Designing an antibody against a PIN domain-containing protein

The target was a PIN domain-containing protein with this sequence: MPFIALYDANVLYGNTLRDMLIRLARSGVVQAKWTDAILDETMRTLAAKRPDIAESKLNRLRELIVAAVPDCLVEGYEPLIAGLRLPDPDDRHVLAAAIKAGAQVIVTANLADFPAAQLRQWDIEARGPDEFVLDQVHLDDRVVWACVQQIADSRRNPPETVDDVLEALESAGLVESVAALRTGR

The starting binder was an antibody Fv: VH: EVQLVESGGGLVQPGGSLRLSCAASGFTLSSFDMHWVRQAPGKGLEWVAYISRTGGYTSYADSVKGRFTISADTSKNTAYLQMNSLRAEDTAVYYCARESKEFEDNYSIDDSYALEYWGQGTLVTVSS VL: DIQMTQSPSSLSASVGDRVTITCRASQSIDNFLAWYQQKPGKAPKLLIYSASILQSGVPSRFSGSRSGTDFTLTISSLQPEDFATYYCQQDLSESLTFGQGTKVEIK

Computed backbone of the complex, before any changes:
């Protein structure tokens, strides 16, 4: 059974964390899921943070994300929203999508938004991106290293080394994951 | 071998319409974003229009917005520029151009458009 | 819109000369800048992207650099085939603005 993880918008905001999570999904170690609503929120946040960047570049990124992971888009979850309770009602669509997709995990930087008490009845856990990636390092660090190398190879503005990528991942909160990667070398 | 061939240019009166074609070969149009760029006689380059590889997003220079429409037909591997309400200042050589292959596998907003391949252009003359 | 001011508008040079062309952005564009070469009657040819990265197949005598909002294209030793018009282009914003061009002529 493939492990299904629903990615929240906030783990898709940063360039390098997003890149890692997408490449992990492409490697087949996880079946990643998201929605058009999650992508809309991601793009709105990027546009607000970088109003100087062309809207066409944001759209290009959206299209590449959707193309990168077959069957990533969850649809038909909206009827579930009204029956859900979360600290922020605007996060209910994320939980609804996770339920619809049969996800075991919601990957989110904001664990407080997804209390275990609210998720337990659905057999869903919320996990931070560091814990999520660390699990993959422990299962097979060679897959995660390949993802790091692919990220470095893709960067041109400016060019980035493997060490630059690891530093960016650490700054994005992957402290234990980067430590585990470095130790295993 | 990547090749782009524009066609459809010609003489048209102000207020008229033309449709330009950009036939692509050596690559699949749906795998790359495409642009139109024009150059008035004796003048510099001016970006005109953009279409994303899925066709789901388009954008236009302010000078042509509302009058020009970019589109693509993946079954014919051809991009189009529909030009309506033409004006004398639209007189130019029109080029289609393809983005670099190097952005195909990049999940960062720090991408560049880098127009690697260009057609040879087609002349549009808007005159009474 | 981001404006790209290119200088000089033209220059005369001899084969073997070192040639520099500058382009100034009206605001920060990071490394979102490309350089193109265009010969009469021909389509433009990409030389440099991301301010300093040489396009495949372009001779190493071409180089690009950035200092803040000032960008420079350098031809270290001008060759006969380098007499052309050169354009910079920003590709950070939607407008994708070109500079007005620099014509390099034989002296």
């Amino acid at each position: 059974m493939p492990f299904i993880a629903l990615y929240d918008a906030n783990v898709l905001y940063g360039n390098t964390l997003r890149d890692m999570l997408i490449r992990l999904a492409r490697s087949g170690v996880v079946q990643a899921k998201w929605t058009d609503a999650i992508l809309d929120e991601t793009m709105r946040t990027l546009a607000a943070k970088r109003p100087d960047i062309a809207e066409s570049k944001l759209n290009r990124l959206r299209e590449l994300i959707v193309a990168a992971v077959p069957d990533c888009l969850v649809e038909g979850y909206e009827p579930l929203i009204a029956g859900l309770r979360l600290p922020d009602p605007d996060d209910r669509h994320v939980l609804a999508a996770a339920i619809k997709a049969g996800a075991q995990v919601i990957v989110t930087a904001n664990l407080a938004d997804f209390p275990a008490a609210q998720l337990r009845q659905w057999d869903i856990e919320a996990r931070g991106p560091d814990e999520f990636v660390l699990d993959q390092v422990h299962l097979d660090d060679r897959v995660v290293w390949a993802c790091v190398q692919q990220i470095a190879d893709s960067r041109r503005n400016p060019p980035e080394t493997v060490d630059d990528v690891l530093e960016a991942l650490e700054s994005a909160g992957l402290v234990e994951s980067v430590a585990a990667l470095r130790t295993g070398r | 071998e990547v090749q782009l061939v524009e066609s459809g240019g010609g003489l048209v009166q102000p207020g008229g319409s033309l449709r330009l074609s950009c036939a692509a070969s050596g690559f699949t149009l749906s795998s790359f974003d495409m642009h139109w760029v024009r150059q008035a006689p004796g003048k510099g380059l001016e970006w005109v229009a953009y279409i994303s590889r899925t066709g789901g997003y388009t954008s236009y220079a302010d000078s042509v917005k509302g009058r020009f429409t970019i589109s693509a037909d993946t079954s014919k591997n051809t991009a189009y520029l529909q030009m309506n309400s033409l004006r004398a200042e639209d007189t130019a050589v029109y080029y289609c151009a393809r983005e670099s292959k190097e952005f195909e596998d990049n999940y960062s907003i720090d991408d560049s458009y880098a127009l690697e391949y260009w057609g040879q252009g087609t002349l549009v003359t808007v005159s009474s | 819109d981001i404006q790209m001011t290119q200088s000089p508008s033209s220059l005369s040079a001899s084969v073997g000369d070192r040639v520099t062309i500058t382009c100034r952005a009206s605001q920060s564009i990071d490394n979102f800048l490309a350089w193109y070469q265009q010969k009469p009657g021909k389509a433009p040819k990409l030389l440099i992207y991301s301010a300093s990265i040489l396009q495949s197949g372009v001779p190493s005598r071409f180089s690009g650099s950035r200092s803040g909002t000032d960008f420079t294209l350098t031809i270290s030793s001008l060759q006969p085939e380098d007499f052309a018009t050169y354009y910079c282009q920003q590709d950070l914003s939607e407008s994708l603005t070109f500079g007005q061009g620099t014509k390099v002529e034989i002296k």

The site spanned the target's helical stretches around Asn15 to Arg26 and Glu55 to Ala68, the loop from Arg50 to Ala54, and the segment from Asp153 to Pro159. It was rich in arginine, with acidic and hydrophobic residues interspersed. Numbering runs sequentially along each chain, without an antibody numbering scheme. All structures and binding effects here were computed, and only experiments could confirm them.

Trial 1 combined heavy-chain Glu99→Asp, Lys101→Glu and Tyr113→Ile, and came out ahead of the starting design in the prediction. Asp99 kept the salt bridge to target Arg60, while Glu101 grazed target Arg156, where lysine had made no lasting contact. Ile113 still packed against target Lys57 but gave up the tyrosine's hydrogen bonds and its packing on Arg60. Swapping a positive charge for a negative one may have suited this basic surface, though no substitution was isolated. All three were carried forward in the running best.

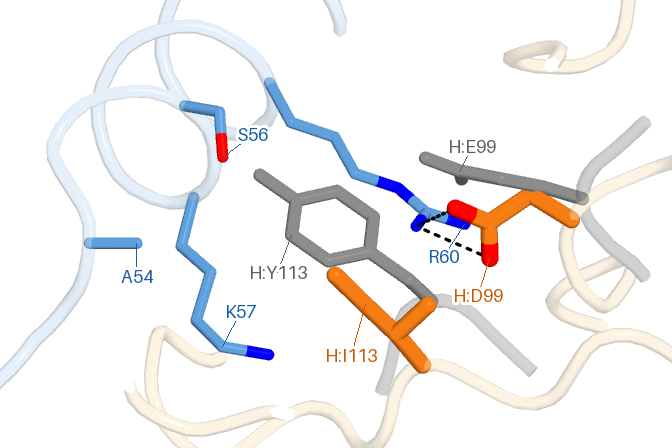
Heavy-chain Tyr113→Ile and Glu99→Asp near target Ser56, Lys57 and Arg60, with old side chains gray, new ones orange and target residues blue. Throughout, dashed lines are the polar contacts of just the one model drawn; a bond that most other predictions lack is treated as absent in the text.

Trial 2 made heavy-chain Tyr50→Lys and Asp111→Gly with light-chain Phe32→Ile, and came out far behind in the prediction. No reliable binding arrangement emerged. Tyr50 had rested against target Ser56, Phe32 against Ile53 and Lys57, and the backbone of Asp111 had bonded to Lys57. Lost aromatic packing, added positive charge or a looser loop could each have contributed.

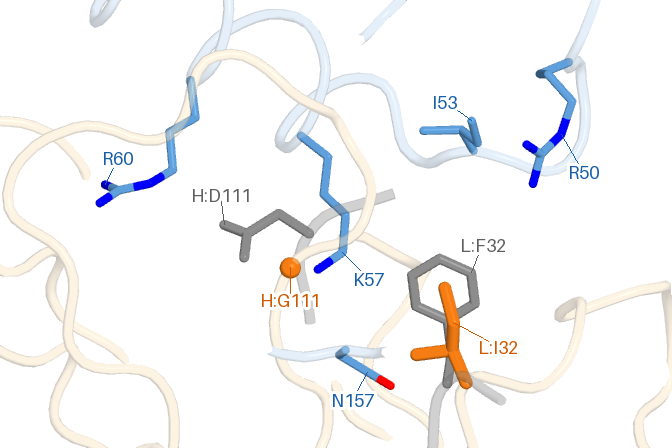
Light-chain Phe32→Ile and heavy-chain Asp111→Gly near target Arg50, Ile53, Lys57 and Arg60.

With heavy-chain Glu104→Arg alone, trial 3 fell far behind the running best in the prediction. The variant could not be placed with confidence. Glu104 had held no steady target contact, so no broken bond explained this. Reversing a charge near so many target arginines may have been unfavorable.

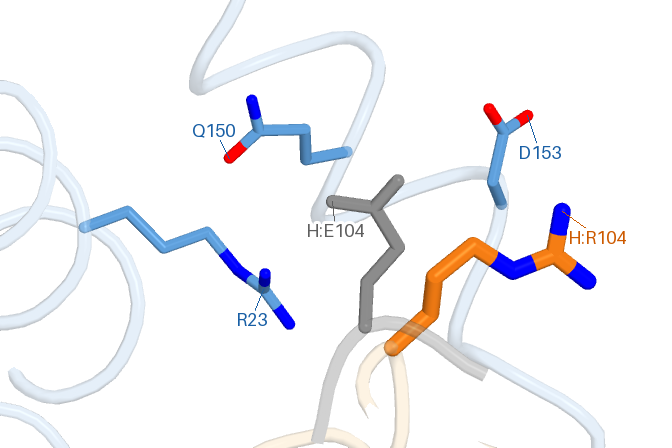
Heavy-chain Glu104→Arg with target Arg23, Gln150 and Asp153.

Trial 4 paired heavy-chain Tyr107→Gln with Ile113→Asp and also landed far behind in the prediction, without a trustworthy pose. Tyr107 had lain against target Asp19, Ile22, Arg23, Leu64 and Ala68, and Ile113 against Lys57. Smaller polar side chains probably could not replace that packing, although the two effects were not separated.

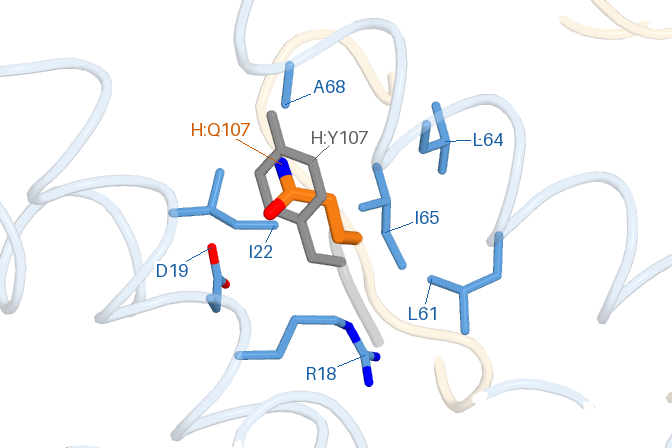
Heavy-chain Tyr107→Gln among target Asp19, Ile22, Leu64 and Ala68.

Heavy-chain Ile109→Asn and light-chain Tyr49→Met came out behind in the prediction in trial 5. Asn109 added a hydrogen bond to target Asn15 and touched Leu58, but lost the isoleucine's packing on Leu46, Arg50 and Leu61. Met49 lost the tyrosine's contact with target Arg156, and heavy-chain Asp110 let go of Arg50 and Asn157. An extra hydrogen bond apparently did not pay for these losses.

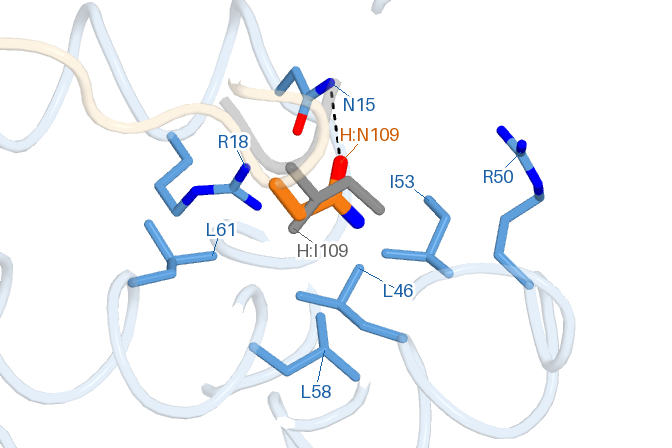
Heavy-chain Ile109→Asn with target Asn15, Leu46, Arg50, Leu58 and Leu61.

In trial 6, heavy-chain Gly56→Asp put the design far behind in the prediction. No dependable complex was obtained. The glycine had just brushed target Glu63, so aspartate plausibly brought two negative charges together, or strained a turn that needed glycine. Even a mostly basic site has local acidic patches.

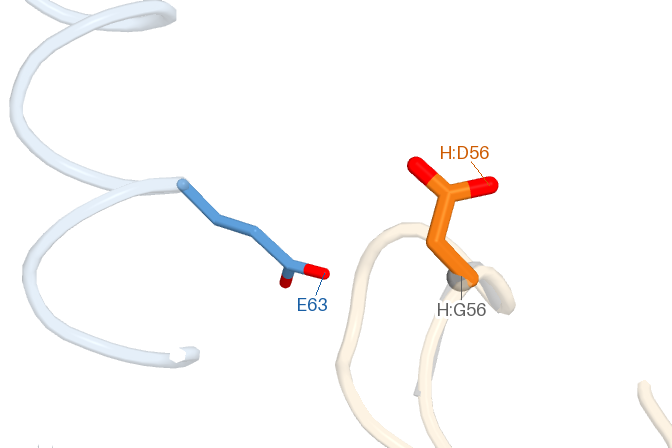
Heavy-chain Gly56→Asp beside target Glu63, with the variant laid onto the earlier design's pose.

Trial 7, heavy-chain Asp33→Ala with Ser112→Asp, came out far behind in the prediction. Its binding arrangement was uncertain. Asp33 had formed a salt bridge with target Arg60, despite lying near Glu63, and Ser112 had hydrogen-bonded to target Asn157. Either losing the bridge or placing another acid after heavy-chain Asp110 and Asp111 could have been responsible.

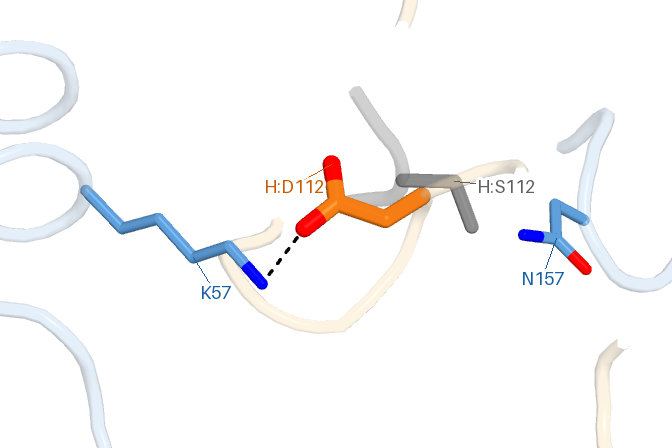
Heavy-chain Ser112→Asp near target Lys57 and Asn157.

Trial 8 introduced heavy-chain Gly56→Ala, Glu102→Arg and Glu104→Leu, and finished behind in the prediction. Ala56 only skimmed target Glu63, as glycine had, Leu104 grazed target Leu64, and Arg102 found no stable partner. Heavy-chain Tyr57 moved off target Glu55 and Ser56 and onto Glu63. That shift or the loss of negative charge may have mattered, but the contacts did not single out a cause.

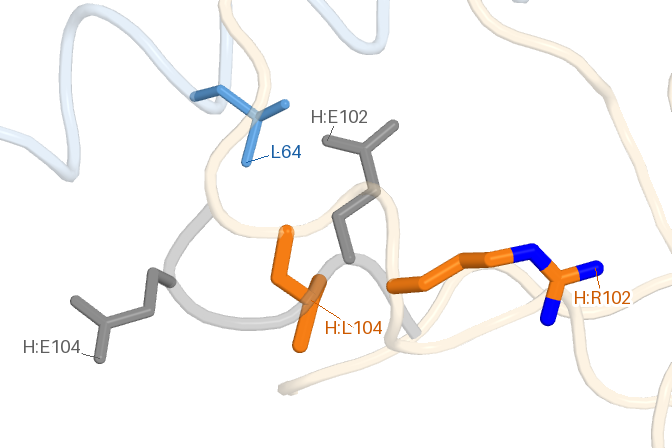
Heavy-chain Glu104→Leu and Glu102→Arg with target Leu64, the old binder laid onto the new pose.

The lone substitution in trial 9, heavy-chain Ser112→Pro, came out ahead in the prediction. The serine's hydrogen bond to target Asn157 gave way to packing on Arg156 and a backbone-mediated hydrogen bond with Arg60. Heavy-chain Ser108 also gained contact with target Arg155, and light-chain Asp91 a salt bridge with Lys57. Proline restricts the backbone and may have held the long third heavy-chain loop in a shape that fitted. Pro112 joined the running best.

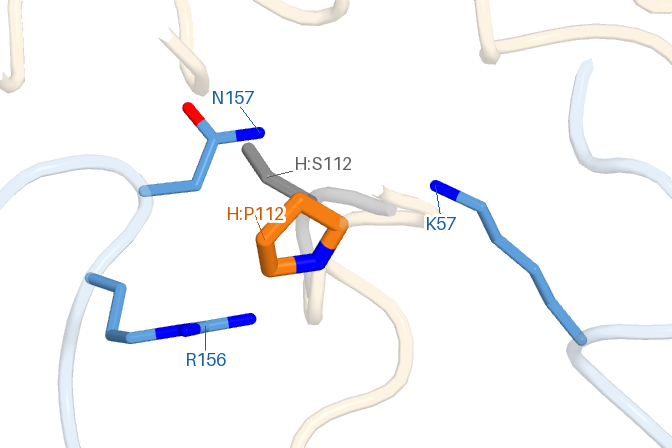
Heavy-chain Ser112→Pro with target Lys57, Arg156 and Asn157.

Heavy-chain Asp99→Phe left trial 10 far behind in the prediction. The ring packed on target Arg60, but the salt bridge was gone. Light-chain Asp91 also lost its bridge to target Lys57, and light-chain Phe32 its contact with Ile53. Since both glutamate and aspartate had paired with Arg60, this position seemed to call for an acid.

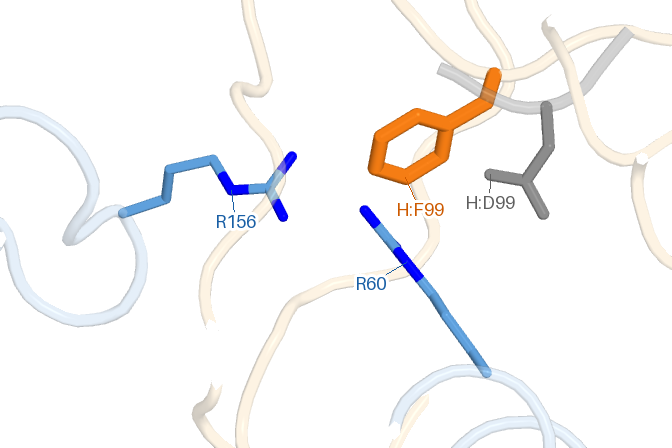
Heavy-chain Asp99→Phe near target Arg60 and Arg156.

Trial 11 joined heavy-chain Ser52→Thr to light-chain Glu94→Asp and came out far behind in the prediction. Thr52 touched target Arg60 but lost the serine's hydrogen bond to Glu63. Asp94 kept a hydrogen bond to target Ser56 while losing the packing on Ala54 and the bonds to the backbone of Glu55 and Ser56. Both substitutions were chemically conservative, yet hydrogen bonds depend closely on reach and angle.

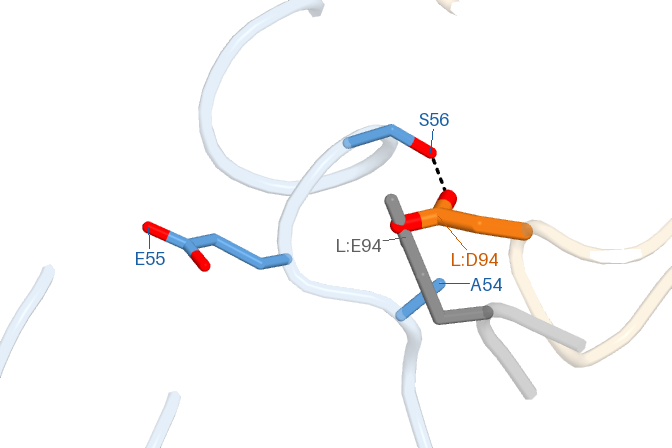
Light-chain Glu94→Asp beside target Ala54, Glu55 and Ser56.

In trial 12, heavy-chain Tyr57→Ser and Phe103→Gln with light-chain Glu94→Thr fell far behind in the prediction. No convincing pose was found. Tyr57 had covered target Glu55, Ser56 and Asn59, Phe103 had packed on Asp153, Ser154 and Arg156, and Glu94 had bonded to Glu55 and Ser56. Removing both rings and the acid probably cost too much contact at once.

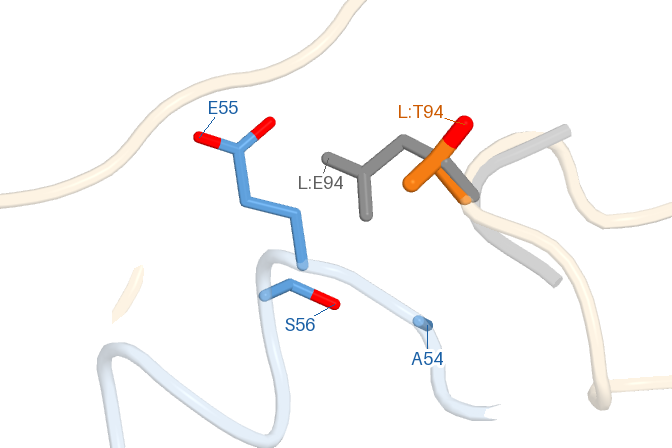
Light-chain Glu94→Thr with target Ala54, Glu55 and Ser56.

Trial 13 tested heavy-chain Tyr50→Gln with light-chain Asp91→Ser, and the pair came out far behind in the prediction. The complex could not be modelled reliably. Serine could not reproduce the salt bridge from Asp91 to target Lys57, and glutamine lacked the ring that had met target Ser56. As in trial 2, Tyr50 was replaced alongside other residues, so its own share stayed unknown.

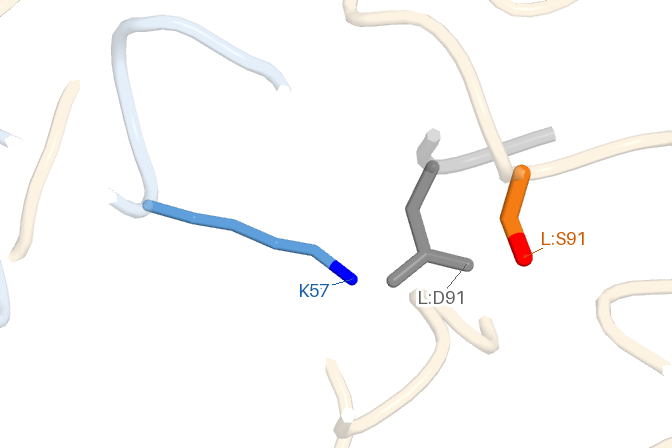
Light-chain Asp91→Ser beside target Lys57.

Heavy-chain Ile113→Tyr and Ala114→Val moved trial 14 ahead in the prediction. The restored tyrosine kept the packing on target Lys57 and regained packing on Arg60 and hydrogen bonds to Ser56 and the Lys57 backbone. Val114 lightly touched target Arg156, where alanine had made no steady contact, and heavy-chain Arg53 no longer sat close to the like charge of target Arg60. Tyrosine offered the richer contacts, suggesting that trial 1 had gained despite losing it, but valine may also have helped. Both were kept in the running best.

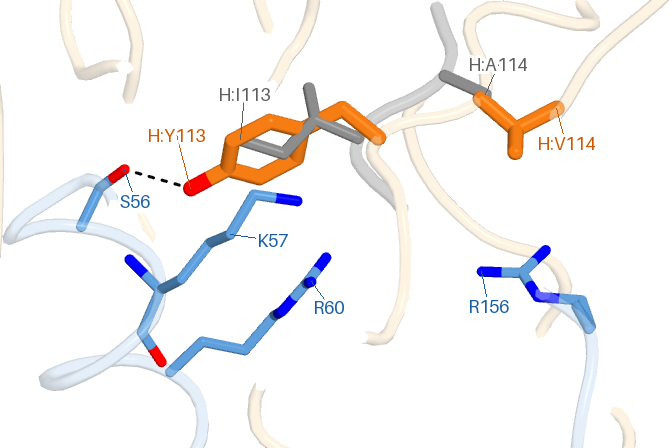
Heavy-chain Ile113→Tyr and Ala114→Val with target Ser56, Lys57, Arg60 and Arg156.

Trial 15 combined heavy-chain Glu104→Ser and Pro112→Ala with light-chain Glu94→Asp, and came out behind in the prediction. Glu104 had by then been touching target Asp153, despite their like charges, and bonding to the Ser154 backbone, whereas serine only grazed Leu64. Ala112 lost the proline's packing on target Arg156 and Asn157. Asp94 kept its hydrogen bonds this time but lay near the negative charge of target Glu55. Losing the proline was a plausible contributor, given trial 9.

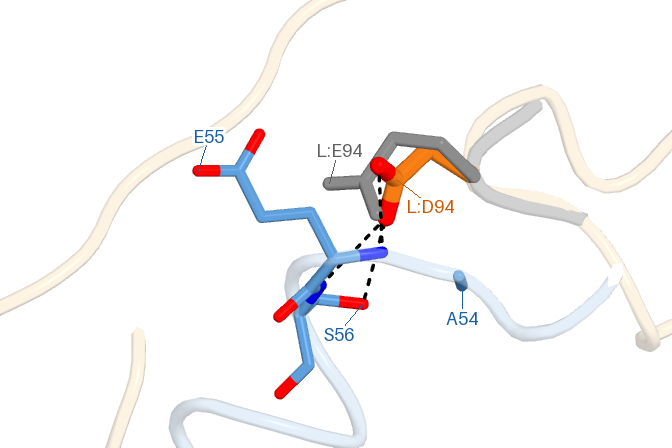
Light-chain Glu94→Asp near target Ala54, Glu55 and Ser56.

The overall best was the design from trial 14, which came out far ahead of the start in the prediction and had a confidently modelled interface. It carried heavy-chain Glu99→Asp, Lys101→Glu, Ser112→Pro and Ala114→Val: VH: EVQLVESGGGLVQPGGSLRLSCAASGFTLSSFDMHWVRQAPGKGLEWVAYISRTGGYTSYADSVKGRFTISADTSKNTAYLQMNSLRAEDTAVYYCARDSEEFEDNYSIDDPYVLEYWGQGTLVTVSS VL: DIQMTQSPSSLSASVGDRVTITCRASQSIDNFLAWYQQKPGKAPKLLIYSASILQSGVPSRFSGSRSGTDFTLTISSLQPEDFATYYCQQDLSESLTFGQGTKVEIK

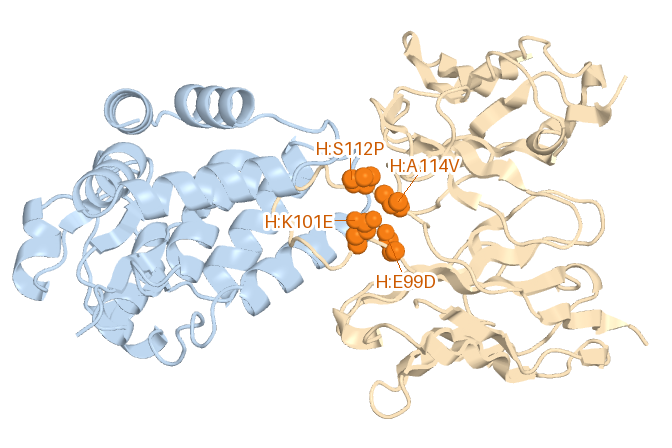
The whole final complex, with the target pale blue, the binder pale orange and side chains that differ from the start as orange spheres.

The predictions favored an interface carried by the third heavy-chain loop. There they favored an aromatic Tyr107 against target Ile22 and Leu64, a hydrophobic Ile109 near Leu61, a rigid Pro112 against Arg156, and Tyr113 on Lys57 and Arg60. Of these, only the proline was tested alone. They also favored acids facing the target's positive charges: heavy-chain Asp110 with Arg50, heavy-chain Asp111 with Arg60 and Arg156, and light-chain Asp91 with Lys57. Heavy-chain 99 did better as an acid too, although its salt bridge was not seen in the final model. Around target Ala54 to Glu63, the favored designs kept the rings of heavy-chain Tyr50 and Tyr57 and the hydrogen bonds of heavy-chain Ser52 and light-chain Glu94.

The single substitutions that the predictions most clearly disfavored were arginine at heavy-chain 104, phenylalanine at heavy-chain 99, and aspartate at heavy-chain 56 beside target Glu63. Less directly, they argued against replacing well-packed aromatic or hydrophobic side chains with smaller polar ones.